Side-chain swaps in a minibinder against methionine aminopeptidase

The target was methionine aminopeptidase: MSAVIKTPAEIEKMRVAGRLAAEVLEMIEPHVKVGVTTEELNQICHDYIVNEQDAIPAPLNYHGFPKSICTSVNHVICHGIPNDKALKEGDIINIDITVIKDGYHGDTSKMFYVGQPSIQAKRLCEITQKSLYLAIEMVKPGVRLGDIGAAIQKYAEGFNYSIVREYCGHGIGAEFHEEPQVMHYGKPGTGEVLQEGMCFTIEPMVNVGKRQCKLLKDEWTVVTKDRSLSAQWEHTLLVTKNGVEILTLRSDDELPRVIEHSE

The starting minibinder was: IFPYLNFFLLAKVVLRILKKRYPGNKDLIREAERGRFSPAKVVEFIRKYLKGLSYEDFEDYLADDDDDDDDDDNIDFFLQIIVRIIRQ

Here is the predicted structure of the unmutated complex.
């Protein structure tokens, strides 16, 4: 058994960290517009996390990552490094937030539209979010991780999109990345069994084109190999007695914070 | 690396290289097959048995086997990751 079961005290810390991560995404939304650079977004988020939340941006210096957030534009799958390039009309951007508060991590991301996105970009973002939501609705004790990955895969591939396999969701807590690995593809009836008190992320990365990715020379930025659009959404989740709690819920989410199933 | 790498897929590539580099070492290969579900073990195998090798060396090891495997594993991506782990 590699997964960490959180105590009630740890769960409360996870709730605080998760709320703080969600609040960064809510705060940054009015700033995501034509002409802003991803470095300006990084600085705004950094200052908010450090000065307003009294928290630590987990990505900063994490294995040498040079910034406080990840900003992944258009064909960038994940780990985009904030830079001096301005966002343009029609861009889609994932902003990925991880904060540390009182030694515990909250990790979440969402897609933002810069001006008016193409119909194709908007559809990708919506379908990717729905794949995350259907996965969240499955979470309860006794479900296997392979059941969740298979459901995400089936949904996204049904629209002729592909699921990125080189990266996955993860356990989270006192460490940024803990066991288990949470695949966004898989086979029903396989994988680790979910237990009450587990905390982990689900964060599907969905490409319009082929699933293969390429690591850029900056050693962080991951792009679609065919340069097709990619989208990602992410929540940190707590497995409850009969369901799931979304620790990183935002005001714009279309799910309740706690989803319970009859037992 | 953010988010967590798929260490099962990484381990598949590492195992292919180990089989070519150490074909007579059955105990190593069995240990590597058992350890592919542990990220720490995958990194240990890379650093212990692949240290000092370049991207070009890995391409050479895999040249004969590339026809037998499909591109769905994204070998090039994982070779870049292996080289990075060796450098650390």

Every structure and binding outcome described here was predicted by computation rather than measured.

1. Swapping Asn6Asp and Arg84Ile into the binder was predicted to reduce affinity sharply. In the binder's N-terminal loop, Asp6 kept hydrogen bonds to target Glu166 and Tyr185 but lost the one to Arg165's backbone, plausibly because aspartate lacks asparagine's donor group. In the C-terminal helix, Ile84 rested against target Glu219, whose backbone arginine had hydrogen-bonded. Neither swap was isolated, and the starting sequence remained the working design.

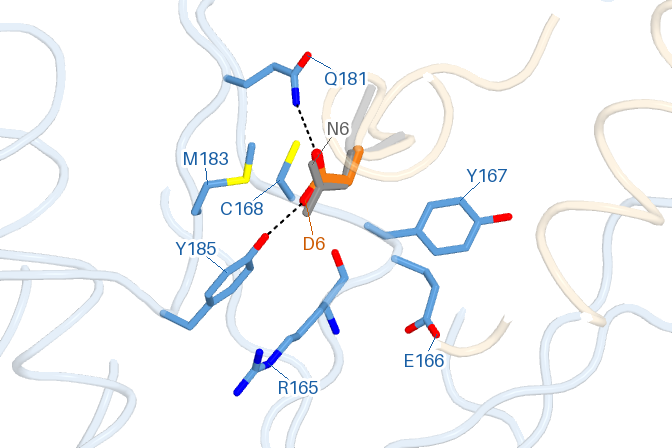
Asn6Asp near target Arg165, Glu166 and Tyr185, with the old side chain gray, the new one orange and target residues blue. Each close-up shows one of several predicted models, with close polar atoms joined by dashes; the text counts only contacts that most of the models share.

2. The Asn6Tyr and Phe77Val variant was a far weaker predicted binder than the working design. It could not be placed reliably on the target. Tyrosine may have crowded the polar site, while valine may have been too small to replace Phe77, which had reached from the C-terminal helix to target Glu166, Tyr167, Cys213 and Leu215.

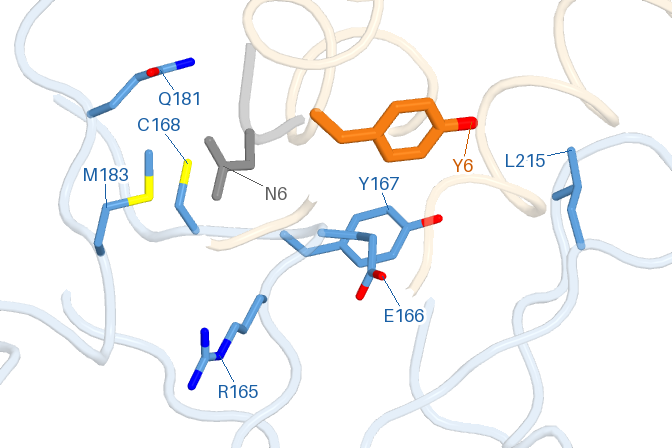
Asn6Tyr among target Arg165, Glu166 and Met183.

3. Against the target, Pro3Asp with Phe77His was computed to perform worse than the working design. Binder Pro3 had only grazed the target, whereas Asp3 hydrogen-bonded to target Tyr62 and His177. Binder His77 kept phenylalanine's neighbours, reached target Val222 and hydrogen-bonded to Tyr167, while binder Phe7 stopped leaning on target Gln181. These contacts did not readily explain the decline, and both swaps were dropped.

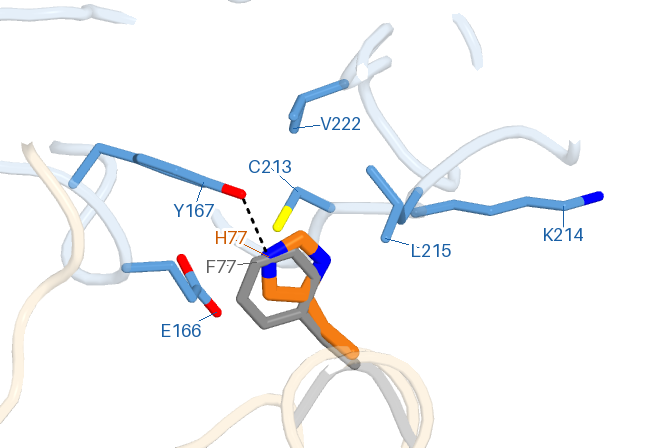
Phe77His beside target Tyr167, Leu215 and Val222.

4. Modelling said Phe2Trp with Asp72Leu left the interface about as strong as before. Neither ring at binder position 2 engaged the target steadily. Leu72, in a loop, gave up aspartate's bonds to target Arg211, but binder Asp73 took over the salt bridge and binder Asp71 paired with target Arg165, perhaps compensating. The working design stood.

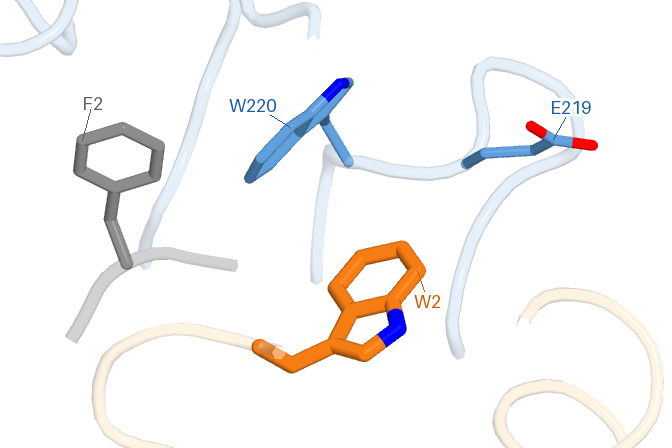
Phe2Trp near target Glu219 and Trp220, with the old binder laid onto the new pose.

5. Leu5Asp with Asn6Glu, compared with the working design, was predicted to reduce affinity greatly. No dependable arrangement emerged, and the pair was discarded. Binder Leu5 had lain against target Tyr167, so losing that hydrophobic contact, or bringing acids near target Glu166, may have contributed.

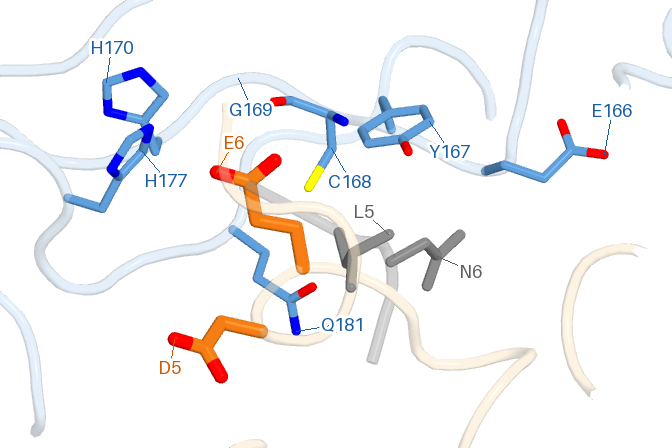
Leu5Asp and Asn6Glu near target Glu166 and Tyr167, with the variant laid onto the earlier design's pose.

6. The Ile1Met and Pro3Lys variant was a stronger predicted binder than the working design. Both old loop residues had merely skimmed the target. Met1 now nestled against target His79, Tyr167 and Trp220, while Lys3 formed salt bridges with target Asp96, Glu203 and Glu234, an acidic cluster suited to a long, positive side chain. Binder Phe2 also gained contacts with target Cys70 and His177. Both swaps were carried forward, sharing the credit.

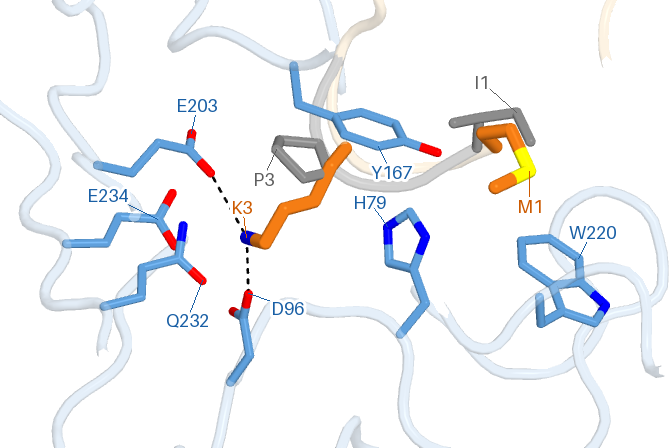
Ile1Met and Pro3Lys among target His79, Asp96, Glu203, Trp220 and Glu234.

7. Against the target, Asp76Glu with Arg87Thr was expected to perform on par with the new working design. Along the binder's C-terminal helix, the longer Glu76 turned a marginal contact with target Lys225 into a salt bridge, while Thr87 lost the bridge to target Glu219. Gain and loss may have cancelled, and neither swap was kept.

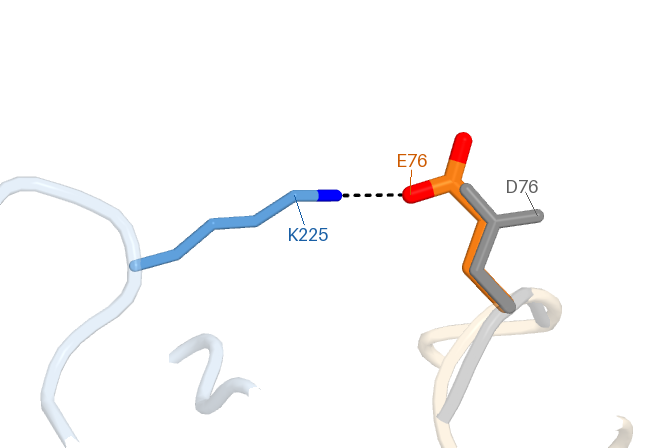
Asp76Glu beside target Lys225.

8. The model said Lys3Glu with Leu5Ala weakened the interface. Binder Glu3 lost lysine's salt bridges and only brushed target His63, consistent with repulsion from the acidic cluster. Ala5 still touched target Tyr167, but binder Phe2 and Tyr4 each lost contacts. The working design stayed unchanged.

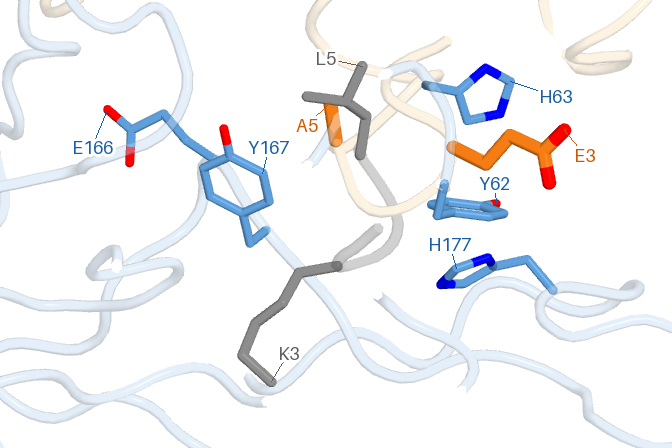
Lys3Glu and Leu5Ala near target His63 and Tyr167, with the old binder laid onto the new pose.

9. Together, Phe2Met, Asn6Asp and Phe77Val were predicted to leave affinity far below the working design's. Binder Phe2 had occupied a largely aromatic pocket including target Tyr62, Phe65 and Trp220. The variant's placement was too uncertain to assign blame, although, like the earlier large declines, it involved replacing binder Asn6.

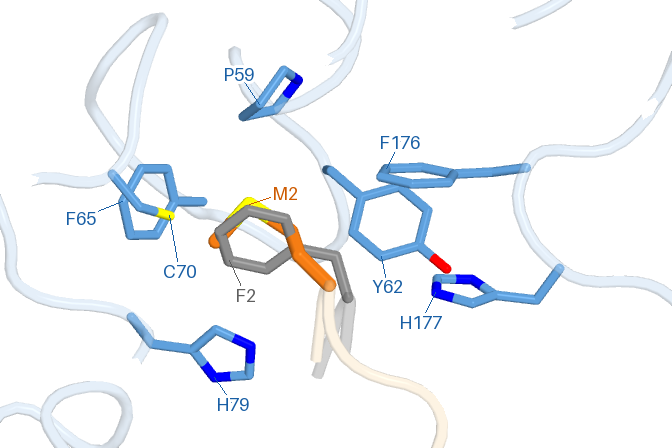
Phe2Met among target Tyr62, Phe65 and Cys70.

10. The Phe2Pro, Gln80Arg and Arg84Ile variant was modelled as a stronger binder than the working design. Pro2 kept most of phenylalanine's pocket contacts and the backbone hydrogen bond to target His177, and may have stiffened the loop. Arg80 held target Leu215 as glutamine had, and Ile84 again traded a hydrogen bond for packing at target Glu219. No contact clearly explained the gain. All three swaps entered the working design, suggesting that Asn6Asp had been the main liability in step 1.

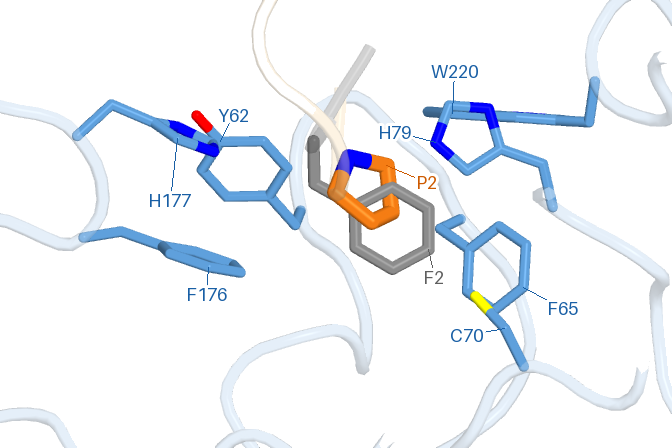
Phe2Pro among target Tyr62, Phe65, His177 and Trp220.

11. Against the target, the Lys3Leu, Asp72Ser and Arg87Gln variant performed worse in prediction than the working design. Binder Leu3 kept lysine's packing partners, including target Tyr167 and Met205, but had no charge to offer the acids. Binder Ser72 and Gln87 also let go of target Arg211 and Glu219, respectively, so the cost could have been shared. None was retained.

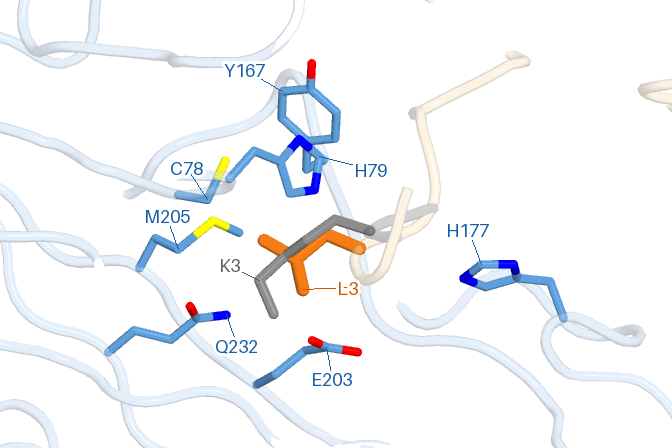
Lys3Leu among target His79, Tyr167, Glu203 and Met205.

12. Modelling indicated that Lys3Ser with Phe77Tyr weakened the interface. Binder Ser3 hydrogen-bonded to target Glu203 and Gln232, but a short, neutral side chain probably could not make up for lysine's salt bridges. Binder Tyr77 kept the ring's contacts and added a hydrogen bond to target Tyr167, while binder Pro2 and Arg80 lost some packing. Both swaps were set aside.

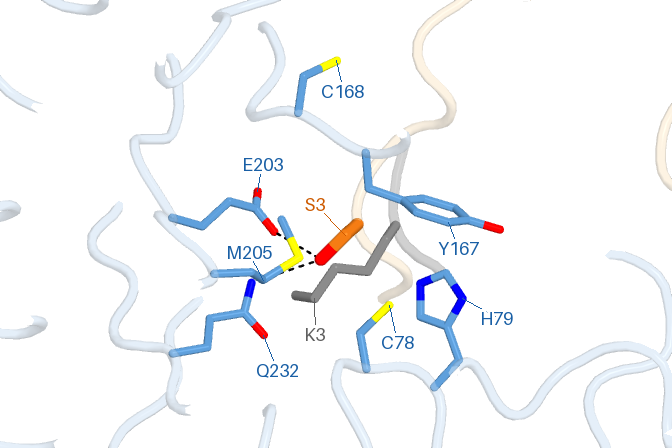
Lys3Ser near target His79, Glu203 and Gln232.

13. Ser54Thr with Phe58Leu, compared with the working design, was predicted to roughly preserve affinity. These binder positions, in a loop and a helix respectively, made no lasting contact with the target before or after, which probably explained the indifference. Neither swap was adopted.

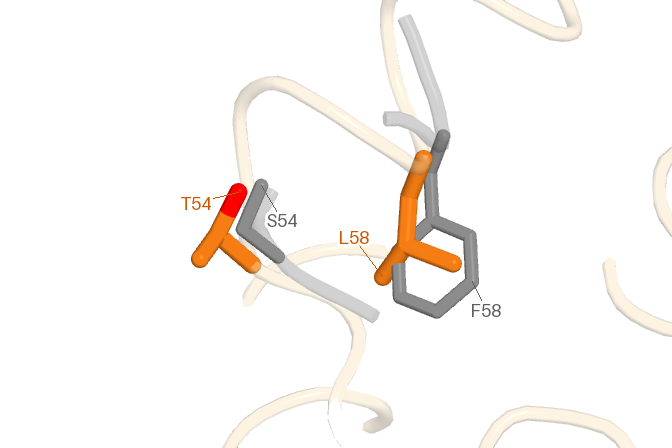
Ser54Thr and Phe58Leu, with no target residue close enough to draw.

14. The Met1Phe and Tyr4Trp variant was a weaker predicted binder than the working design. Binder Phe1 left methionine's site and only grazed target Tyr62 and His63. Binder Trp4 kept the backbone pairing with target Cys168 and spread onto His79, Tyr167 and Trp220, methionine's former partners, while binder Lys3 lost touch with target Met205 and Gln232. The larger rings may have crowded the loop, and neither was kept.

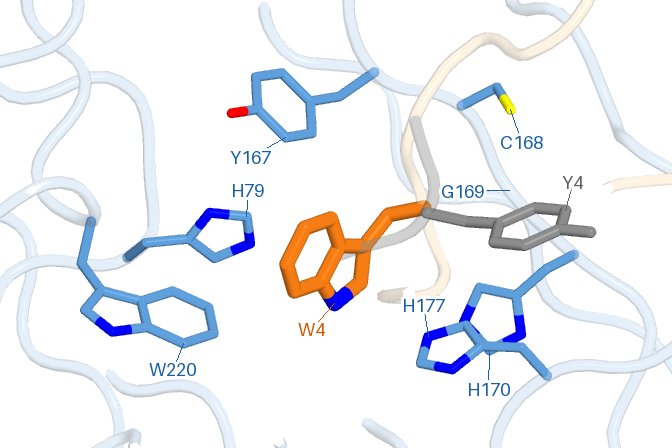
Tyr4Trp among target His79, Tyr167, Cys168 and Trp220.

The best design overall carried Ile1Met, Phe2Pro, Pro3Lys, Gln80Arg and Arg84Ile. It had a confidently modelled interface and was predicted to bind better than the start: MPKYLNFFLLAKVVLRILKKRYPGNKDLIREAERGRFSPAKVVEFIRKYLKGLSYEDFEDYLADDDDDDDDDDNIDFFLRIIVIIIRQ

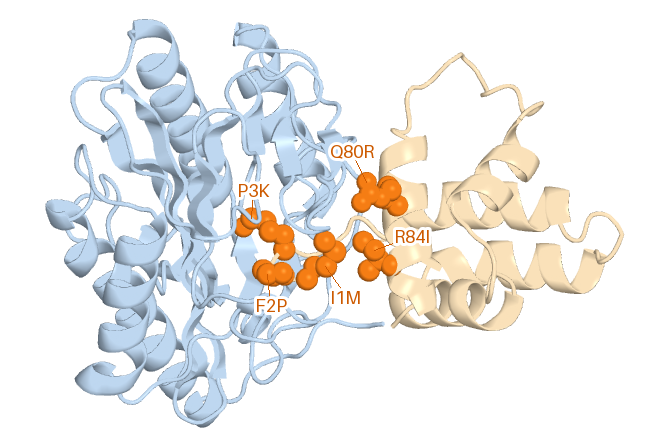
The final complex, with the target pale blue, the binder pale orange and side chains that differ from the start as orange spheres.

The predictions favored a closely fitted N-terminal loop on the binder: flexible methionine at position 1, proline at 2 in the aromatic pocket, and lysine at 3 reaching target Asp96, Glu203 and Glu234. Binder Tyr4 and Asn6 paired with the target's backbone, flanking hydrophobic Leu5. On the C-terminal helix, they favored keeping Phe77 against target Tyr167 and Leu215, and accommodated arginine at 80 and isoleucine at 84. Although swaps always came in combination, the predictions argued against replacing Asn6, putting acidic or neutral residues at 3, using smaller or more polar residues at 77, and enlarging positions 1 and 4 together.